Side-chain swaps in an antibody Fv against a C2H2-type domain-containing protein

The target was a C2H2-type domain-containing protein, or possibly one domain of it. Its site lay mainly on a helical stretch near the C-terminus and the adjoining strands, a surface of both charged and nonpolar residues.

Target sequence: MFNIVGKLRCPVCAKPIQLEDKVFIDIINTVIHQKCYYQSPYYHIPKKDEGTFKKILLKYPFFIDC

Starting Fv: VH: QVQLVQSGAEVKKPGASVKVSCKASGYTFTDYYMHWVRQAPGQGLEWMGEIDPETGKTNYNEKFKSRVTMTRDTSTSTVYMELSSLRSEDTAVYYCARLNYYGSLDLWGQGTTVTVSS VL: DIQMTQSPSSLSASVGDRVTITCRASQGISSFVAWYQQKPGKAPKLLIYSSSRLQTGVPSRFSGSGSGTDFTFTISSLQPEDIATYYCQQAYDPSYTFGQGTKLEIK

The two are predicted to dock like this:
Amino acid sequence: MFNIVGKLRCPVCAKPIQLEDKVFIDIINTVIHQKCYYQSPYYHIPKKDEGTFKKILLKYPFFIDC
Amino acid sequence: QVQLVQSGAEVKKPGASVKVSCKASGYTFTDYYMHWVRQAPGQGLEWMGEIDPETGKTNYNEKFKSRVTMTRDTSTSTVYMELSSLRSEDTAVYYCARLNYYGSLDLWGQGTTVTVSS
Amino acid sequence: DIQMTQSPSSLSASVGDRVTITCRASQGISSFVAWYQQKPGKAPKLLIYSSSRLQTGVPSRFSGSGSGTDFTFTISSLQPEDIATYYCQQAYDPSYTFGQGTKLEIK
């Protein structure tokens, strides 16, 4: 379905983001695991949207082409 | 069979509310955002908002934000759109549509006609 | 909100003609435009997504092109069943703005 699955990594945990992972997208379009967002002492950029990575990819298609 | 089936036509007076339902079948309901789009008689398509059926989170067109509420029931795979304080200019066909690849609306309900008359 | 200006508002063409409809975005939207066909009394139907990608089951006479702000929808050889109103929609940001539509009639 999406070529980016397993290639985009959470900036906090550095693990590949899977389609069913719950994520935030922040105001600068970074995708982060929801758990990692709350646990990181260094990540304070405001979130603008949330959902499973699958749904985020449908809503923000510029991730697919980049 | 993949489809969206909407509730039947409604006739309302100004100031009332209307609640339209949209039942999904044939696909995993919670995997896709659901959109609502309306079309006044002889006019174009107007995006009203979206709901994530998994979480219930919504994003509304600012024009409708004060009067629209979108909800869902995951046990029946149904989304709802409620528009309050109806005016005659709210007379339209209301469509639900599924968001798919590249932000495209690839599956549409049959439409629900709402008539608001004084 | 990103505005989508569609042109022309209506047109009339003969069976077999090449038909071109344009859509202009008020800002750059990369390739993230979709095109829909709506026949009278029916729900819209997706024809083209991501500017040029043909939806499954859509005849190859339909095509799209463009990136940035200027987008084109083309019917290479108009058929009688293509009588409809056509809409573009931006899919770049979560406001999902439609163009005003182009009503296509057969002479």
């Amino acid at each position: 379905m999406f070529n980016i699955v397993g290639k985009l990594r959470c900036p906090v945990c550095a693990k590949p983001i899977q389609l069913e992972d719950k994520v935030f997208i922040d105001i600068i379009n970074t995708v982060i695991h929801q758990k990692c967002y709350y646990q990181s002492p260094y990540y304070h950029i405001p979130k603008k949207d949330e959902g499973t990575f699958k749904k985020i990819l449908l809503k923000y298609p510029f991730f697919i082409d980049c | 069979q993949v489809q969206l089936v909407q509730s039947g036509a409604e006739v309302k007076k100004p100031g009332a509310s209307v609640k339209v339902s949209c039942k999904a079948s044939g696909y995993t309901f919670t995997d896709y955002y659901m959109h609502w789009v309306r079309q006044a008689p002889g006019q174009g398509l107007e995006w009203m908002g979206e709901i994530d059926p998994e979480t219930g989170k919504t994003n509304y067109n600012e024009k409708f934000k004060s009067r629209v509420t979108m909800t869902r029931d995951t046990s029946t795979s149904t989304v709802y759109m409620e528009l309050s304080s109806l005016r005659s200019e709210d007379t339209a066909v209301y469509y639900c549509a599924r968001l798919n690849y590249y932000g495209s609306l690839d599956l549409w309900g049959q439409g629900t006609t709402v008539t608001v008359s004084s | 909100d990103i505005q989508m200006t569609q042109s022309p508002s209506s047109l009339s063409a003969s069976v077999g003609d090449r038909v071109t409809i344009t859509c202009r975005a008020s800002q750059g939207i990369s390739s993230f435009v979709a095109w829909y066909q709506q026949k009278p009394g029916k729900a819209p139907k997706l024809l083209i997504y991501s500017s040029s990608r043909l939806q499954t089951g859509v005849p190859s006479r339909f095509s799209g092109s463009g990136s940035g702000t200027d987008f084109t929808f083309t019917i290479s050889s108009l058929q009688p069943e293509d009588i409809a109103t056509y809409y573009c929609q931006q899919a770049y940001d979560p406001s999902y703005t439609f163009g005003q539509g182009t009503k296509l009639e057969i002479k």

All structures and binding outcomes were predicted by computation, not measured. Numbering is sequential along each chain; binder residues are marked VH or VL, and unmarked residues belong to the target. Each mutant was compared with its parent, the best design at that point.

(1) The swaps VH Glu54Asp and VH Tyr101Asp were together predicted to weaken binding. One shortened an acid in CDR-H2, and the other replaced a CDR-H3 ring with a negative charge. Neither the starting Fv nor the mutant could be placed reliably on the target, so contacts offered no explanation.

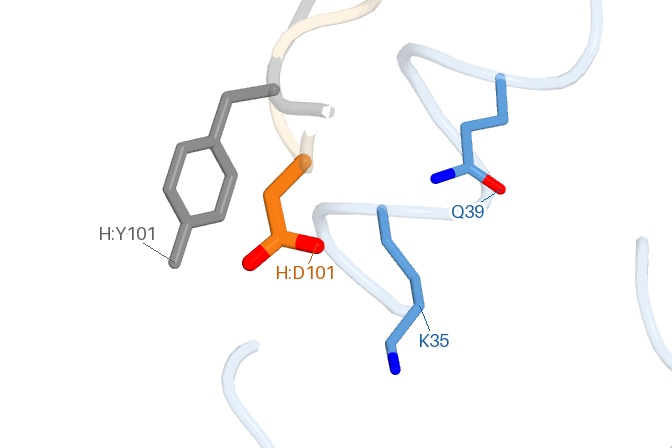
VH Tyr101Asp with target Lys35 and Gln39, the parent overlaid on the mutant's pose (old side chain gray, new orange, target residues blue). Each close-up shows one of several predicted models, with close polar atoms joined by dashes; some don't hold up in repeat predictions, and the text doesn't count them.

(2) Combining VH Leu99Val in CDR-H3 with VL Pro94Tyr in CDR-L3 gave a poorer predicted binder. An aliphatic side chain became smaller and a rigid proline became a bulky aromatic, but the binding mode remained uncertain and the cause unknown.

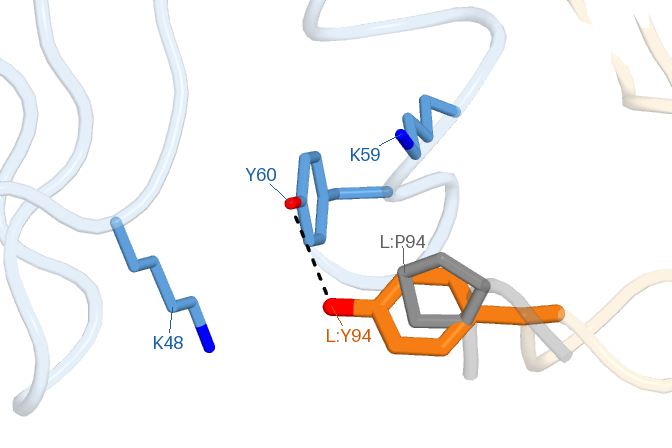
VL Pro94Tyr with target Lys48, Lys59 and Tyr60.

(3) VH Tyr102Gly was superior by the score and became the parent. The Fv now adopted a credible pose, in which this CDR-H3 glycine only grazed Leu58 and Pro61. Since it contributed little contact itself, the gain probably came from removing an obstructing ring or freeing the loop's backbone.

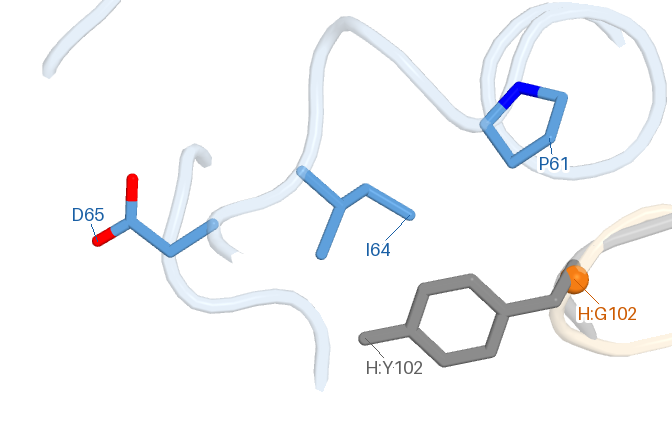
VH Tyr102Gly with target Pro61, Ile64 and Asp65.

(4) VH Tyr101Leu with VL Phe32Tyr was predicted to strengthen binding, and both swaps were carried forward. The leucine rested against Phe2 and Leu58, as the tyrosine had. In CDR-L1, VL Tyr32 kept the ring contacts with Pro61 and Phe62 and exchanged Cys66 for Asp65, to which it formed a hydrogen bond. The added hydroxyl was a plausible contributor, although neither swap was tested alone.

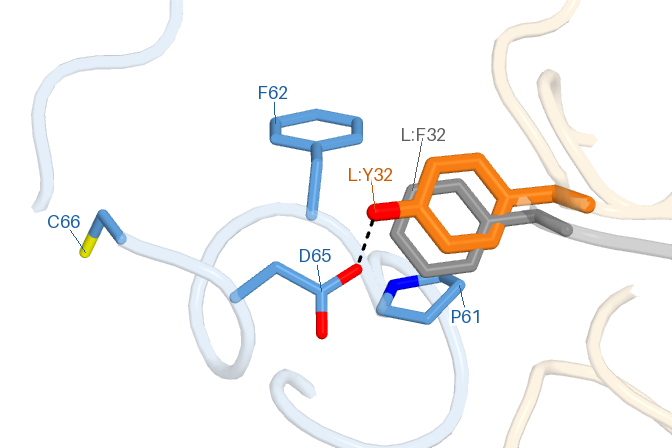
VL Phe32Tyr with target Pro61, Phe62, Asp65 and Cys66.

(5) The single swap VH Leu101Asp produced a far poorer predicted binder. Where leucine had lain against Phe2 and Leu58, aspartate scarcely reached Leu58. A short carboxylate is costly to strip of water and presumably suited this nonpolar patch badly.

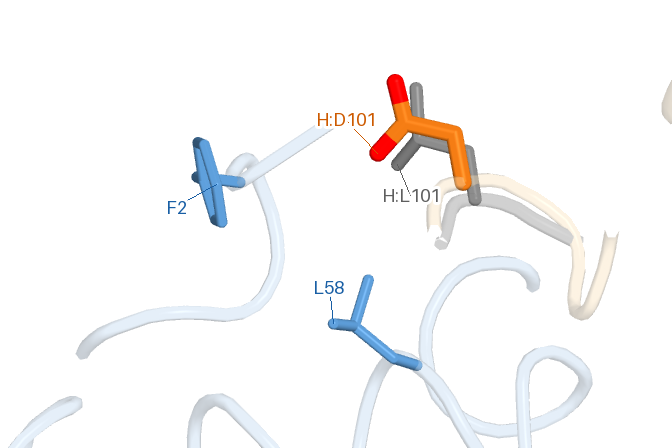
VH Leu101Asp with target Phe2 and Leu58.

(6) VH Asn100Ile, in CDR-H3, was greatly inferior by the score. The asparagine had only brushed Leu58, yet the mutant had no dependable pose. So slight a contact did not explain the loss; the β-branched isoleucine may have distorted the loop.

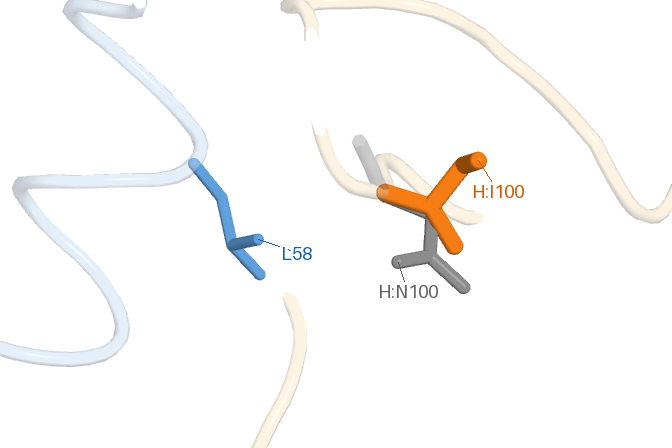
VH Asn100Ile with target Leu58.

(7) Pairing VH Asp52Asn with VL Pro94Asn left predicted binding essentially unchanged, and the parent was retained. In CDR-H2, VH Asn52 traded a salt bridge with Lys55 for hydrogen bonds to Asp49, Lys55 and the Glu50 backbone. VL Asn94 hydrogen-bonded to Lys59 in place of the proline's packing against Lys59 and Tyr60. The polar contacts of CDR-H1 also rearranged, and gains and losses apparently balanced.

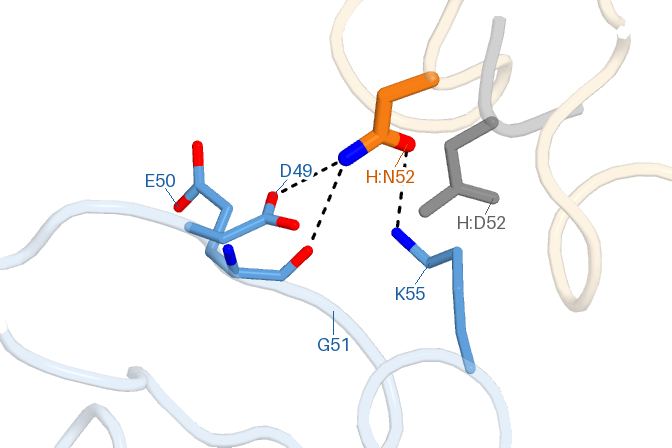
VH Asp52Asn with target Asp49, Glu50, Gly51 and Lys55.

(8) VL Tyr32Arg was predicted to weaken binding sharply. The arginine still touched Pro61 and hydrogen-bonded to the backbone of Leu58 and Lys59, but gave up Phe62 and Asp65. The Fv shifted, gaining contacts at VH Tyr32 and VL Tyr92 while losing hydrogen bonds from VH Tyr33 and VH Glu54. The new contacts seemed a poor substitute for the fit of the tyrosine.

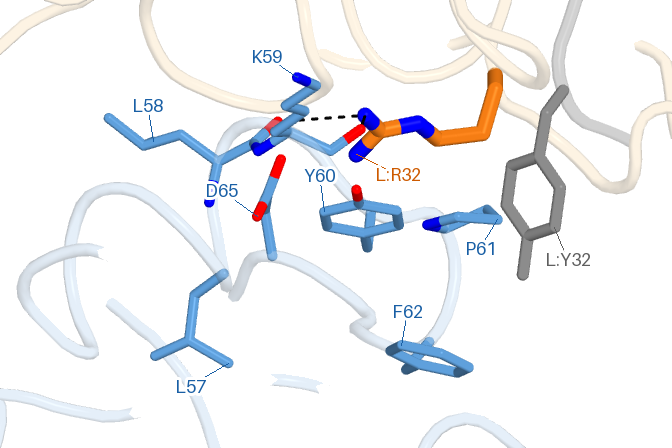
VL Tyr32Arg with target Leu58, Lys59, Pro61, Phe62 and Asp65.

(9) A mutant carrying VH Leu99Phe and VL Tyr32Arg was a much poorer predicted binder. In the parent, VH Leu99 had sat against Leu58 and Lys59; the mutant could not be positioned with confidence. Because the arginine alone had been very damaging, the phenylalanine's effect could not be judged.

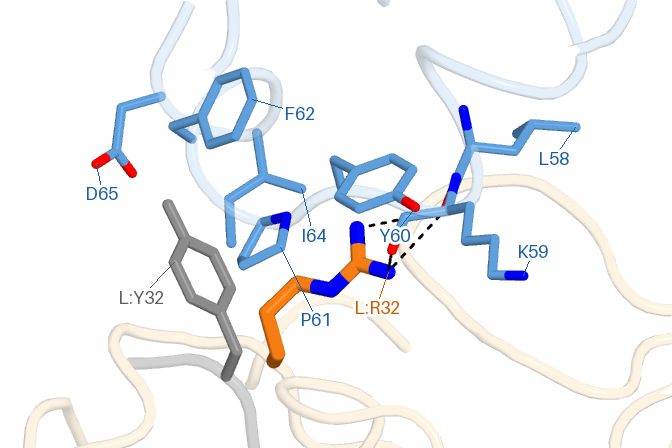
VL Tyr32Arg in the double mutant, with target residues including Pro61, Phe62 and Asp65.

(10) VL Tyr32Glu together with VL Tyr96Phe was far inferior by the score. No reliable complex emerged. VL Tyr96, in CDR-L3, had made only marginal contact with Lys59, so the likelier cause was the glutamate, which removed the ring from Pro61 and Phe62 and would have brought a like charge near Asp65.

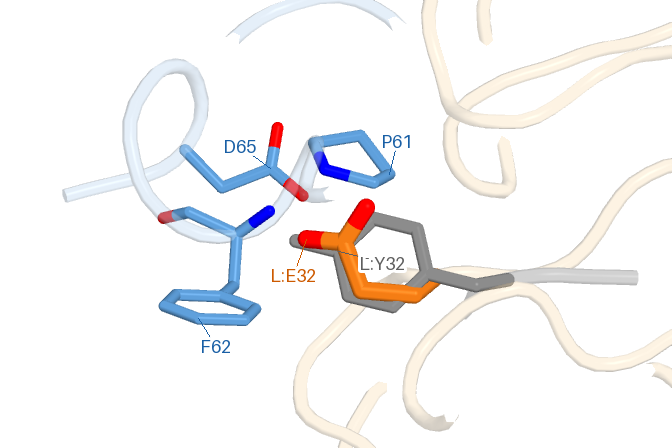
VL Tyr32Glu with target Pro61, Phe62 and Asp65.

(11) The CDR-H2 swaps VH Asp52Ile and VH Glu54Asp were predicted to weaken binding severely, and the pose became uncertain. Both original acids had formed salt bridges with Lys55, and VH Glu54 had also paired with Lys22 and hydrogen-bonded to Thr52. Removing one charge and shortening the other's reach probably disrupted this network, though their shares could not be separated.

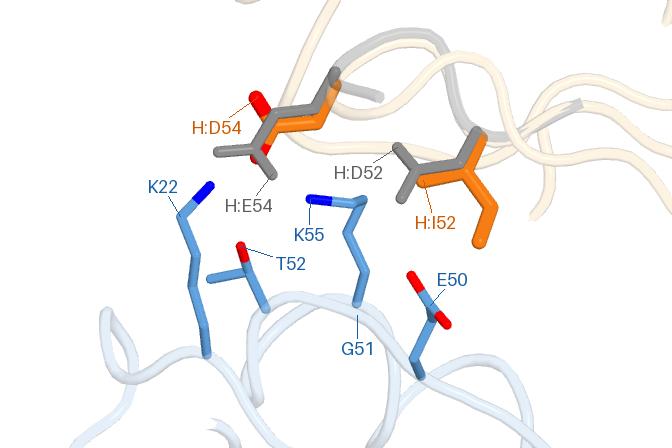
VH Asp52Ile and VH Glu54Asp overlaid on the parent's pose, with target Lys22, Thr52 and Lys55.

(12) With VH Tyr33Met and VH Leu101Lys, the Fv became a far poorer predicted binder and lacked a convincing pose. VH Tyr33, in CDR-H1, had lain against Lys55 and Lys59 and hydrogen-bonded to the Glu50 backbone. Methionine has neither ring nor hydroxyl, while lysine would have brought charge to Phe2 and Leu58. Either swap could have been responsible.

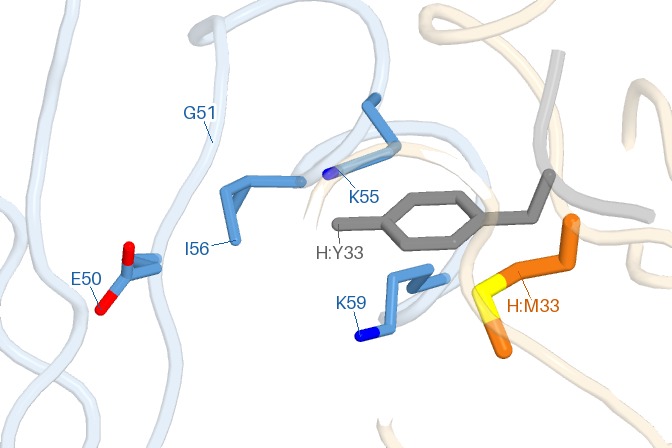
VH Tyr33Met with target Glu50, Lys55, Ile56 and Lys59.

(13) VH Thr30Asp combined with VL Tyr32Val was inferior by the score. The CDR-H1 residue kept its hydrogen bond to Lys55, which came from its backbone. Valine preserved contact with Pro61 and Phe62 but not Asp65, and the hydrogen bonds from VH Tyr33 and VH Glu54 disappeared. Retained nonpolar packing may explain why this mutant suffered less than those with a charge at VL position 32.

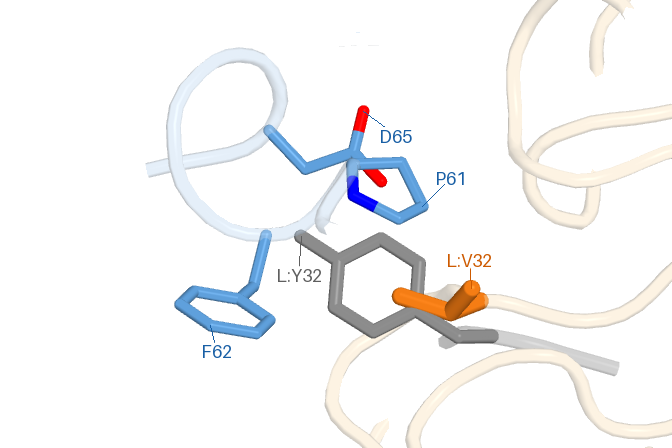
VL Tyr32Val with target Pro61, Phe62 and Asp65.

(14) VH Asn59Gln and VL Tyr96Phe together yielded a better predicted binder, which became the parent. In CDR-H2, the asparagine had made no lasting contact, whereas glutamine, one methylene longer, hydrogen-bonded to Lys59. VL Phe96 lost the tyrosine's faint contact with Lys59, and VL Tyr92 settled against Phe62. The longer reach was an attractive explanation, but no mutant isolated it.

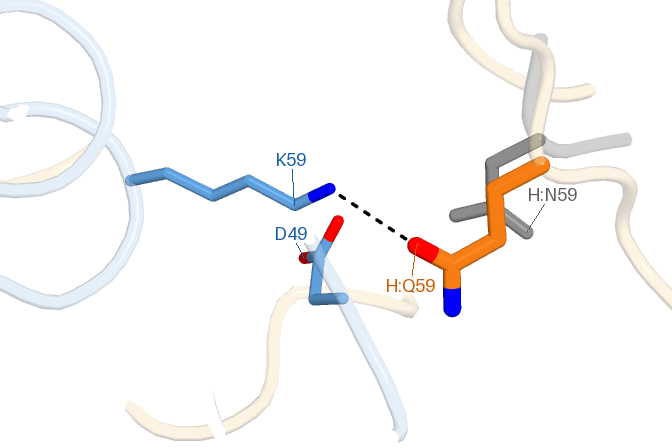
VH Asn59Gln with target Asp49 and Lys59.

(15) Introducing VH Leu101Pro with VL Tyr32Phe was predicted to weaken binding greatly, leaving no well-defined pose. Proline may have bent CDR-H3 away from Phe2 and Leu58, and phenylalanine lacked the hydroxyl for Asp65. Since VL Phe32 had been compatible with a defined pose in mutant 3, the proline seemed the stronger suspect.

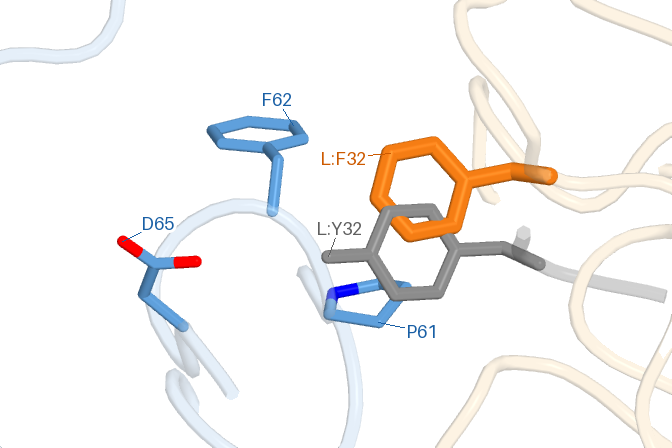
VL Tyr32Phe with target Pro61, Phe62 and Asp65.

(16) The mutant with VH Tyr32Pro and VL Ala91Ile was much inferior by the score and could not be placed reliably. VH Tyr32 had leaned on Leu58, while VL Ala91 had lightly touched Lys59 and Pro61. Proline could have deformed CDR-H1, and isoleucine could have crowded CDR-L3.

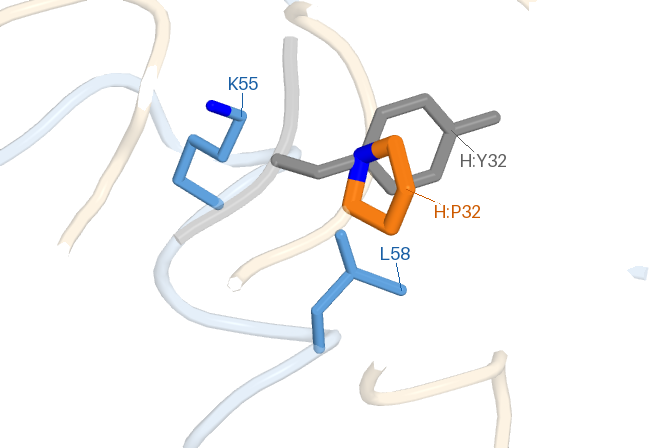
VH Tyr32Pro with target Lys55 and Leu58.

The best design overall was mutant 14, which carried VH Asn59Gln, VH Tyr101Leu, VH Tyr102Gly, VL Phe32Tyr and VL Tyr96Phe. It was a far better predicted binder than the starting Fv, and its interface was modelled with moderate confidence.

Final Fv: VH: QVQLVQSGAEVKKPGASVKVSCKASGYTFTDYYMHWVRQAPGQGLEWMGEIDPETGKTQYNEKFKSRVTMTRDTSTSTVYMELSSLRSEDTAVYYCARLNLGGSLDLWGQGTTVTVSS VL: DIQMTQSPSSLSASVGDRVTITCRASQGISSYVAWYQQKPGKAPKLLIYSSSRLQTGVPSRFSGSGSGTDFTFTISSLQPEDIATYYCQQAYDPSFTFGQGTKLEIK

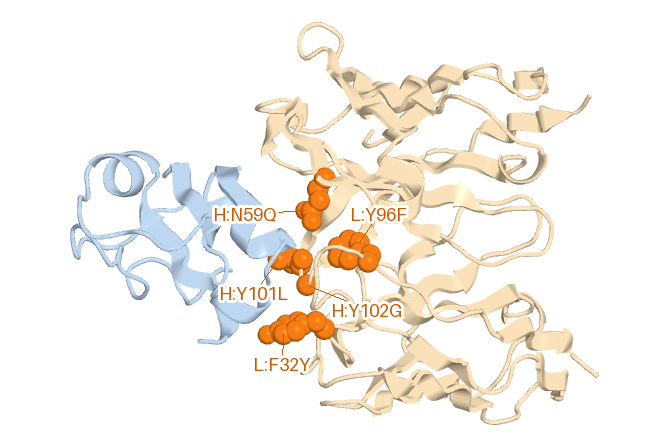
The whole final complex, with the target pale blue, the binder pale orange and side chains that differ from the start as orange spheres.

Against this target, the predictions favored nonpolar contact at two patches. Leu58 was covered by VH Tyr32, VH Leu99 and VH Leu101, the last also reaching Phe2. Pro61 and Phe62 were best served by VL Tyr32, which offered a ring for packing and a hydroxyl for Asp65. Within CDR-H3, glycine was preferred to tyrosine at VH position 102, beside the backbone hydrogen bond from VH Gly103 to Leu58.

The favored design also gave the target's lysines partners: VH Asp31 for Lys54, VH Asp52 and VH Glu54 for Lys55, and VH Glu50 and VH Gln59 for Lys59, with VH Tyr33 lying against the latter two lysines. An amide appeared tolerable at VH position 52. The predictions argued against charge at VH position 101 or VL position 32, and against isoleucine at VH position 100. Less certainly, because the swaps came in pairs, they disfavored new prolines in the contacting VH loops, loss of VH Tyr33 and disruption of both acids facing Lys55.